A lone tyrosine sits on a loop of our target, at a site otherwise made largely of aliphatic strand residues and a leucine-asparagine-glycine loop. The target is the cyanophage baseplate Pam3 plug gp18 domain-containing protein from Brevibacillus, and the binder is an antibody Fv. Every structure and change in binding here is computed, not measured.

Here is the target: MATIILPIMPSMNQNFTCTLPVGSQNITLAFSLTYNTPGEYWYMSITDHETGKMLVDAIPLLPSEYPAANLLDSHSYLKIGKAVIVSLNGDNSMPTFDSLGKEHLVVWSDDIE

And here is the starting antibody: VH: EVQLVQSGAEVKKPGSSVKVSCKASGGFDEYDEFSWVRQAPGQGLEWMGAIATYTGKTNYAQKFQGRVTITADESTSTAYMELSSLRSEDTAVYYCARGTFVKYYLEYWGQGTLVTVSS VL: NFMLTQPHSVSESPGKTVTISCTRSSGKSINKSVQWYQQRPGSAPTTVIYEGDKRHSGVPDRFSGSIDSSSNSASLTISGLKTEDEADYYCQSHGDTRRIKIFGGGTKLTVL

Structure prediction before any mutation:
Amino acid sequence: MATIILPIMPSMNQNFTCTLPVGSQNITLAFSLTYNTPGEYWYMSITDHETGKMLVDAIPLLPSEYPAANLLDSHSYLKIGKAVIVSLNGDNSMPTFDSLGKEHLVVWSDDIE
Amino acid sequence: EVQLVQSGAEVKKPGSSVKVSCKASGGFDEYDEFSWVRQAPGQGLEWMGAIATYTGKTNYAQKFQGRVTITADESTSTAYMELSSLRSEDTAVYYCARGTFVKYYLEYWGQGTLVTVSS
Amino acid sequence: NFMLTQPHSVSESPGKTVTISCTRSSGKSINKSVQWYQQRPGSAPTTVIYEGDKRHSGVPDRFSGSIDSSSNSASLTISGLKTEDEADYYCQSHGDTRRIKIFGGGTKLTVL
Repeated sequence: MATIILPIMPSMNQNFTCTLPVGSQNITLAFSLTYNTPGEYWYMSITDHETGKMLVDAIPLLPSEYPAANLLDSHSYLKIGKAVIVSLNGDNSMPTFDSLGKEHLVVWSDDIE
Repeated sequence: EVQLVQSGAEVKKPGSSVKVSCKASGGFDEYDEFSWVRQAPGQGLEWMGAIATYTGKTNYAQKFQGRVTITADESTSTAYMELSSLRSEDTAVYYCARGTFVKYYLEYWGQGTLVTVSS
Repeated sequence: NFMLTQPHSVSESPGKTVTISCTRSSGKSINKSVQWYQQRPGSAPTTVIYEGDKRHSGVPDRFSGSIDSSSNSASLTISGLKTEDEADYYCQSHGDTRRIKIFGGGTKLTVL
């Protein structure tokens, strides 16, 4: 089981890549995060780094009750893992521009459970 | 294999402090959260607090707020719990327990450390 | 004030089935964040069930967990009861925030 904290910083637009162990293979994903200032929320897109194919287009980074909802639940057919929002303050608060990467973390896992 | 080894039993006088250690064999993972749980003689389990090792963020049960300090040292892979202003009712076995801040269960437990507070 | 209420003790004969309840008294509805720990006399607790119904590694399949939303409770069921199952059992969930953990009062299981 692999669990990785995505290296997010509070920056208006950011891109980074992560190589993630999913099952018996590694997949390299390119992450794009954008803050929607008028809407006051973050959204994330995921691209297959090697092919350039858009896999996930602009999913909002929203909190959830326990168990933490898989942000990628509607994309489970892609077999690219799970992603959840964790609040280190223990509340179910919305990630703000300044809190993402600090009090709110995006955690990646290949753990189905 | 994950193993948690705690420091040895302690005898303390009222008003003093105790610091119990918990060493994680194999080191810390970035998602680790270490809890401290105590059990007074003949009583149940009581959660005291926890630390998320990635940021050092602590959370304490309200009963212990102001008296407990939980810390972690990544270089030695050791978590610590310090309880101050000890009273006789603080006599208990103190357990460390390892989980993650992603999930809310305690997966591995240390052997326990008996702390006796007597005059 | 959130409390997890367990029976103080339960007993049953070897080979039979026992169920230990864990009821959340007020506040938020019970969810799948319910864990069960076994503590044998003189030993540290060990994890039996996590996330409502998942068995920890090495736990026999005669141990099972469930959640009943209508009664706001969780249950630990042990079938094919063995004398080695004699222990204290604690349920655990979260408090007002997800970072705070709360234990039930514990149930002493006697196997006669």

Numbering runs sequentially along each chain, and antibody residues are labelled heavy or light. Our tyrosine is target Y66, met at the start by heavy Y104 and light N31, S33 and R98. The heavy loops cover the target's strands, and both chains reach its L88 to G90 loop. Each trial is compared with the best design so far, the parent sequence.

We begin with heavy K57Y/light S33N. Swapped into the parent sequence, the pair is predicted to boost binding. In CDR-H2, the tyrosine keeps the lysine's contacts with target L88 and N89 and also reaches E103. In CDR-L1, the asparagine meets target Y66 as the serine does, while heavy Y54 loses target L105. The broad ring may cover the loop better, but we cannot separate the mutations. Both go forward.

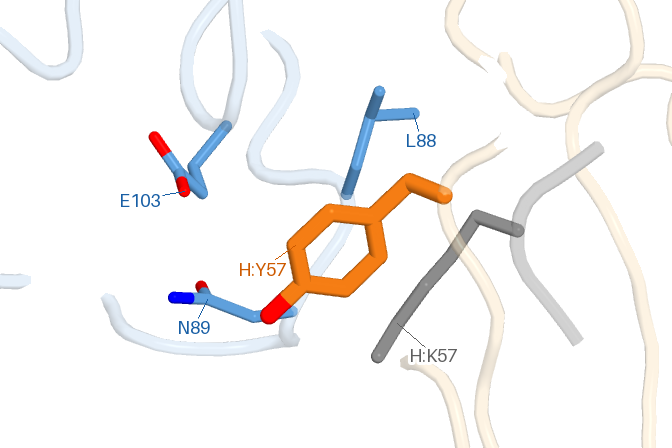
Heavy K57Y, with the old side chain in gray, the new one in orange, and target L88, N89 and E103 in blue. Each close-up shows one of several predicted models, with close polar atoms joined by dashes; a bond that most other predictions lack is treated as absent in the text.

With heavy Y31D, the modelled complex seems more tightly bound. This CDR-H1 tyrosine rests against target T3, whereas the aspartate only grazes T3 and I5. Reduced contact hardly explains a gain, though a small polar group may suit the threonine better. We keep it.

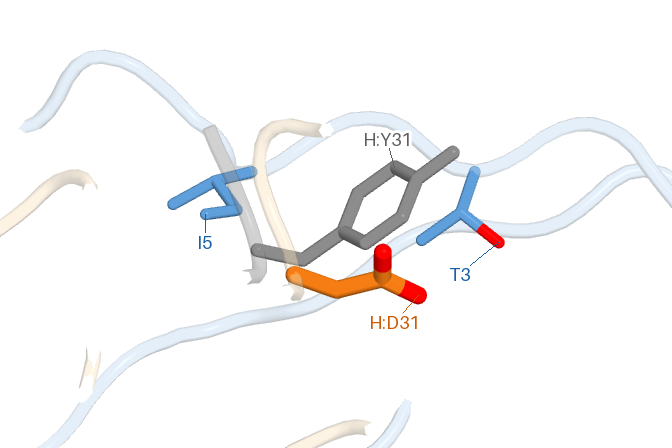
Heavy Y31D beside target T3 and I5.

So, light T97N versus the parent sequence: the variant is predicted to bind tighter. The threonine in CDR-L3 just brushes target G90, but the asparagine hydrogen-bonds to the backbone of target N89. Its amide plausibly reaches a partner that the shorter hydroxyl cannot. This mutation stays too.

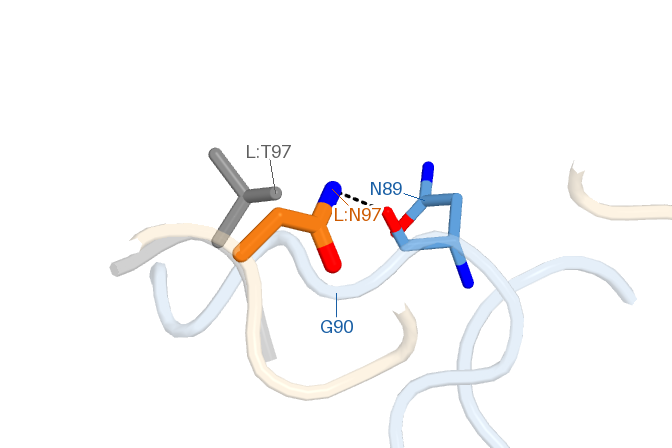
Light T97N with target N89 and G90.

Heavy E30S has essentially no effect on computed binding. The CDR-H1 glutamate lies against target I5 and hydrogen-bonds to its backbone, while serine scarcely reaches target T3 and I5. Perhaps that bond does little more than repay the cost of taking glutamate out of water. The parent sequence stands.

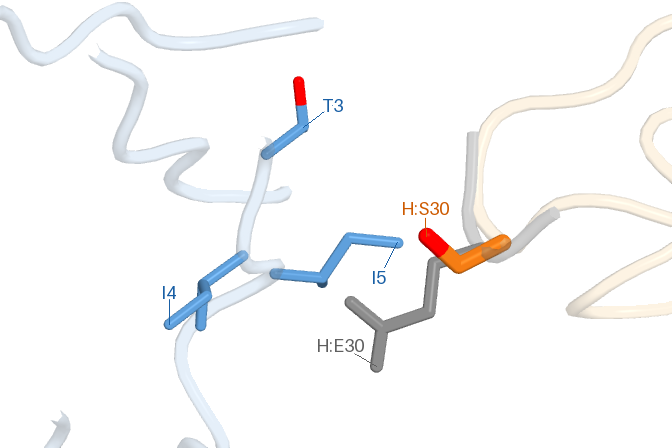
Heavy E30S near target T3, I4 and I5.

After heavy Y54R/Y57F, the modelled interface is plausibly as stable as before. In CDR-H2, arginine gives up the tyrosine's contact with target I5, while phenylalanine still covers target L88, N89 and E103. Elsewhere, heavy E30 and D31 settle against target I4 and T3 respectively, and light R98 leaves target Y66. The hydroxyl of heavy Y57 looks dispensable, although effects could cancel. Neither mutation is kept.

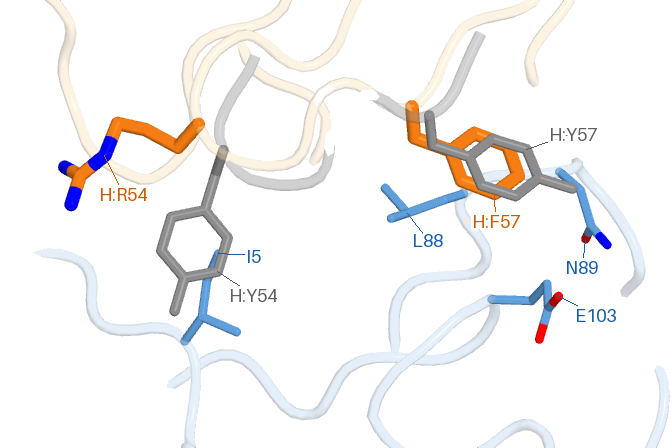
Heavy Y54R/Y57F with target I5, L88, N89 and E103.

Put into the parent sequence, heavy D31L is expected to impair binding. In this comparison the aspartate hydrogen-bonds to target T3. Leucine trades that bond for nonpolar contact with target T3 and I5, and light R98 loses its packing against target E65. Both leucine and tyrosine trail aspartate, which suggests that polarity matters more than bulk here. Aspartate stays.

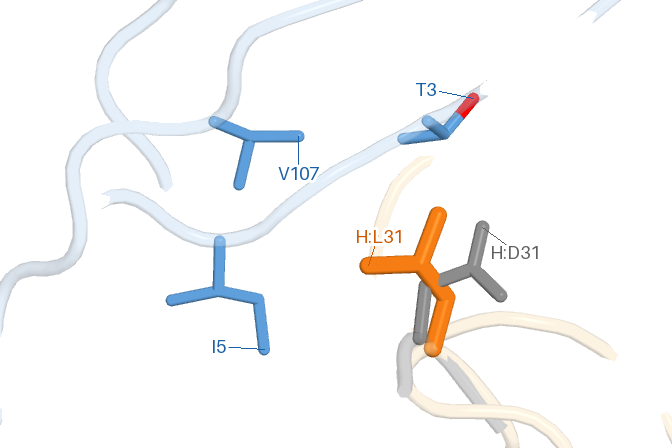
Heavy D31L with target T3, I5 and V107.

With light N33V, the predicted complex seems about as tightly bound. Either side chain leans on target Y66, so this contact apparently does not need an amide. Light R98 again loses its packing against target E65, this time without evident cost. We retain the asparagine.

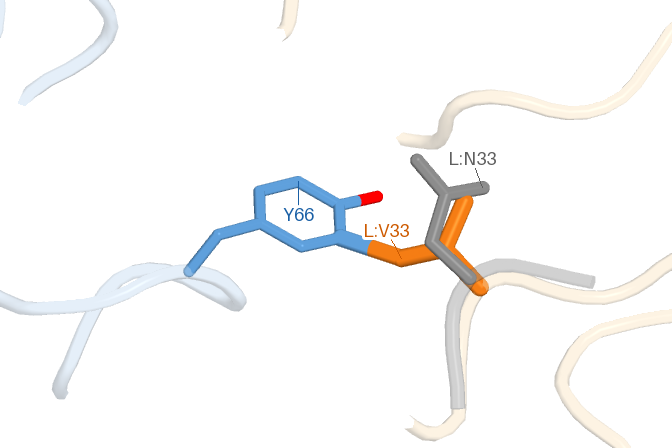
Light N33V beside target Y66.

Now heavy Y104W/light N97T versus the parent sequence: the variant is predicted to bind far more weakly. The CDR-H3 tryptophan still meets target Y66, but threonine forfeits the hydrogen bond to the target N89 backbone and only skims G90. Heavy D31 gains packing against target T3, and light R98 loses it against target E65. We already know threonine is the poorer choice here, and the larger ring may add a penalty of its own. We take neither.

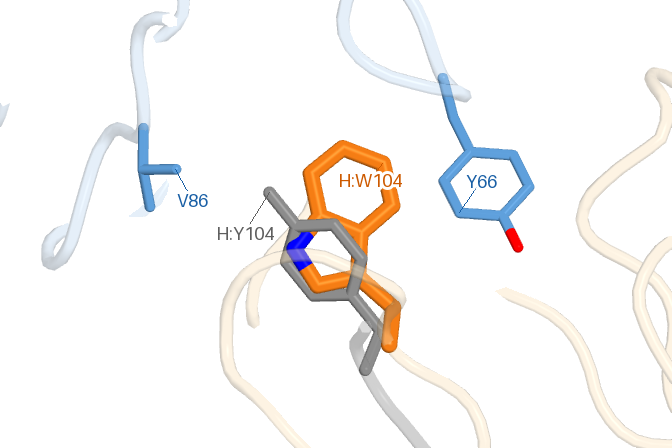
Heavy Y104W with target Y66 and V86.

Light N33I/R98S weakens predicted binding. Isoleucine keeps the contact with target Y66 and adds P67. In CDR-L3, serine makes a backbone-to-backbone hydrogen bond with target G90, but gives up the arginine's salt bridge to target E65 and its packing against E65 and Y66. That may be a poor exchange, or the isoleucine may fit badly; this trial cannot tell us which. The parent sequence is unchanged.

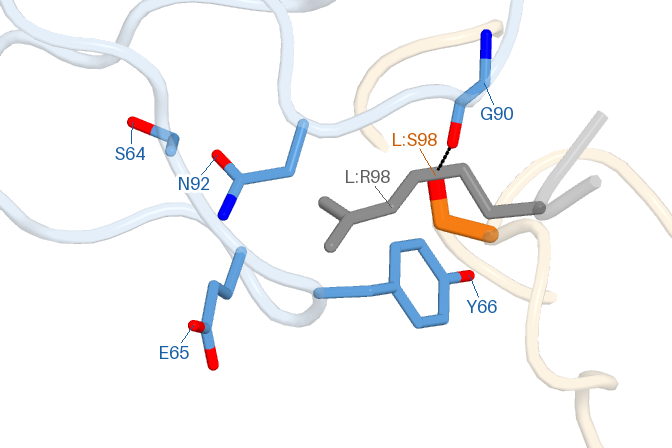
Light R98S among target S64, E65, Y66, G90 and N92.

The computed interface after heavy D31E/Y54R is plausibly as stable as before. Glutamate rests against target T3 in place of the aspartate's hydrogen bond, arginine keeps only a trace of the tyrosine's contact with target I5, and heavy E30 picks up target I4. Either acid seems acceptable at heavy 31, at least in this pairing. Neither mutation goes forward.

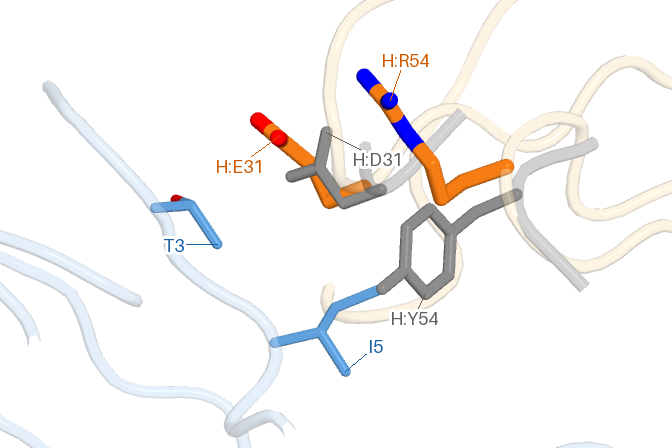
Heavy D31E/Y54R near target T3 and I5.

Swapped into the parent sequence, heavy F101V/light R98P boosts predicted binding. The CDR-H3 phenylalanine spans target I5, V86, L88 and L105, whereas valine touches only V86 and L88. Proline abandons target E65 and Y66, salt bridge included, and sits against target G90. The contacts alone do not explain the gain. Both new residues restrict the backbone and might steady their loops, but neither is tested alone. The pair goes forward.

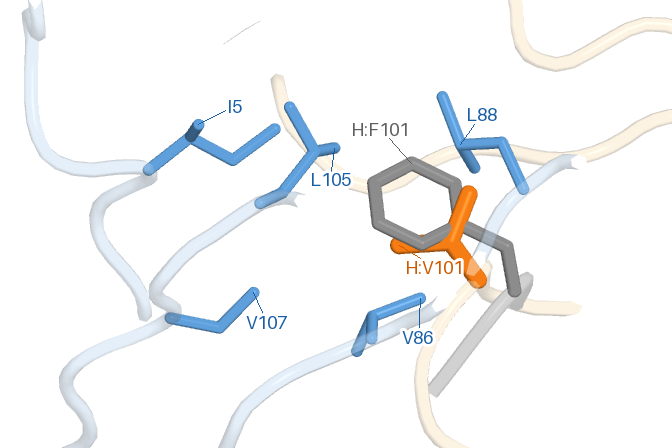
Heavy F101V with target I5, V86, L88, L105 and V107.

With heavy V101I, the modelled complex seems just as tightly bound. Isoleucine meets the same target residues, V86 and L88, so its extra carbon appears to find nothing new. We stay with valine.

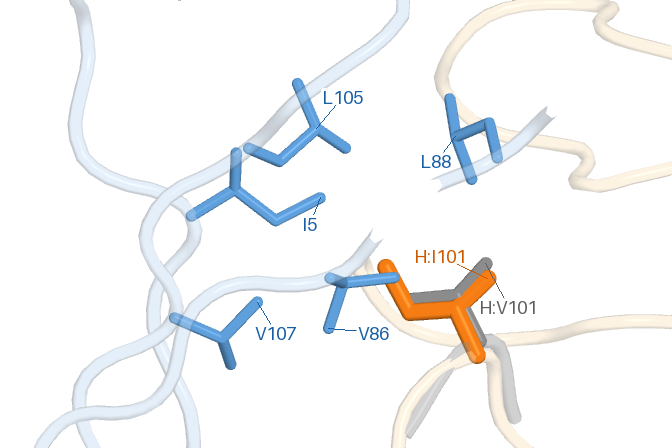
Heavy V101I with target I5, V86, L88, L105 and V107.

So, heavy V102T versus the parent sequence: they are predicted to bind about the same. This CDR-H3 valine contacts target V84 and V107, and threonine keeps only V107. Their similar branched shapes may be enough to make the hydroxyl tolerable. Valine remains.

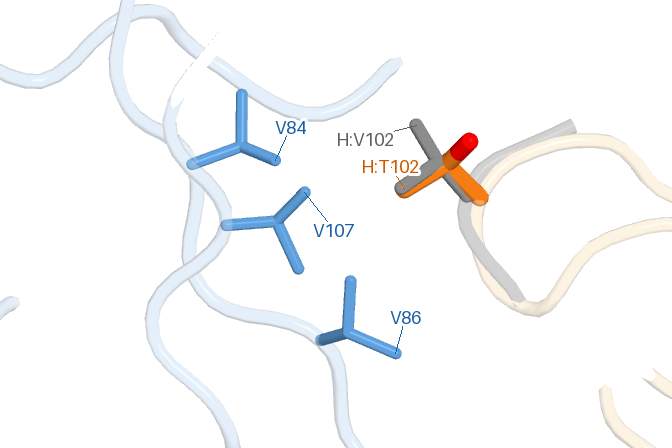
Heavy V102T near target V84, V86 and V107.

Heavy E30L weakens computed binding. The glutamate now lies along target I4 and I5, while leucine hardly reaches I5, and heavy Y57 loses target E103. Hydrophobic neighbours evidently do not guarantee that leucine will fit. Since serine is tolerated in an earlier parent sequence, the preference may be for polarity more than charge. We keep glutamate.

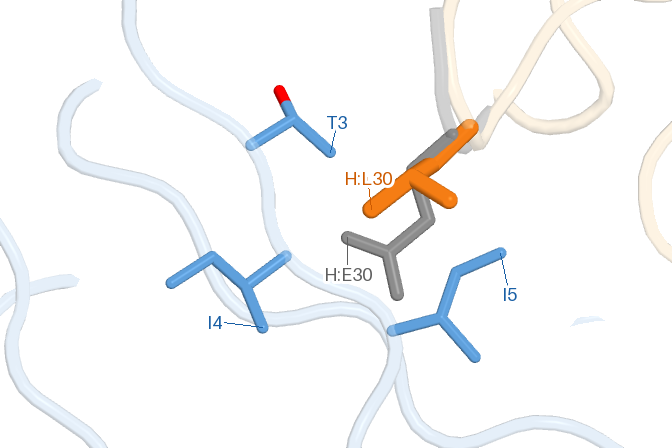
Heavy E30L beside target T3, I4 and I5.

After heavy Y57A/light P98S, the interface is predicted to be far less stable. Alanine retains target L88 but loses N89 and E103, and serine replaces the proline's packing on target G90 with glancing contacts to Y66, G90 and D91. The changes spread: heavy N59 loses its hydrogen bond to the target L88 backbone, heavy T55 shifts from target L88 to K102, and heavy V101 leaves target V86. New contacts from heavy A52 to target L88 and heavy Y104 to target P67 do not make up the difference. Either mutation could be responsible, and both are set aside.

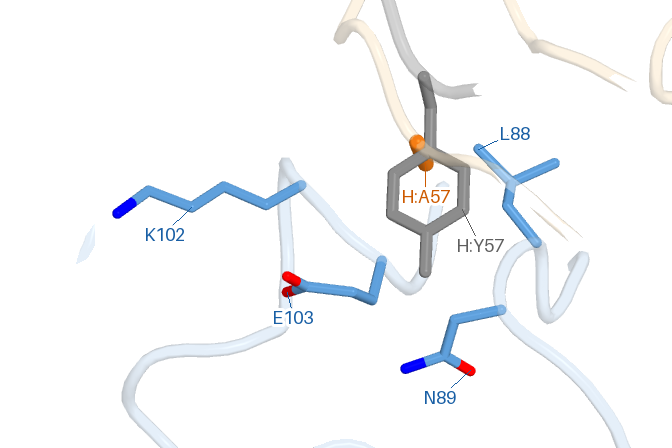
Heavy Y57A with target L88, N89, K102 and E103.

The best design overall therefore carries heavy Y31D/K57Y/F101V and light S33N/T97N/R98P. It is predicted to bind far better than the start, with a confidently modelled interface.

Here is its sequence: VH: EVQLVQSGAEVKKPGSSVKVSCKASGGFDEDDEFSWVRQAPGQGLEWMGAIATYTGYTNYAQKFQGRVTITADESTSTAYMELSSLRSEDTAVYYCARGTVVKYYLEYWGQGTLVTVSS VL: NFMLTQPHSVSESPGKTVTISCTRSSGKSINKNVQWYQQRPGSAPTTVIYEGDKRHSGVPDRFSGSIDSSSNSASLTISGLKTEDEADYYCQSHGDNPRIKIFGGGTKLTVL

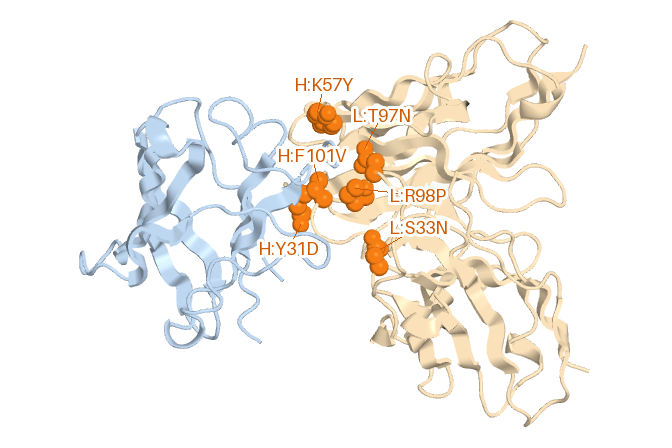
The whole final complex, with the target in pale blue, the antibody in pale orange, and side chains that differ from the start as orange spheres.

What does this target want? Around its L88 to G90 loop, the predictions favor an aromatic ring at heavy 57 and asparagines at heavy 59 and light 97 that bond to the target backbone, with heavy T55 and light R99 alongside. Over the strands, they favor compact branched side chains at heavy 101 and 102, in combination with proline at light 98; the salt bridge to target E65 is not essential. Target Y66 is met by heavy Y104 and light N31, with either asparagine or valine at light 33. Near target T3 to I5, the preference is for a polar residue at heavy 30 and an acid at heavy 31.

The predictions argue against leucine at heavy 30 or 31, tyrosine at heavy 31, threonine at light 97, and giving up the heavy 57 ring and light 98 proline together. Tryptophan at heavy 104 and serine at light 98 deserve caution, though each appears only alongside another mutation. Even on this largely hydrophobic site, the models favor well-placed polar groups and a good fit over sheer bulk.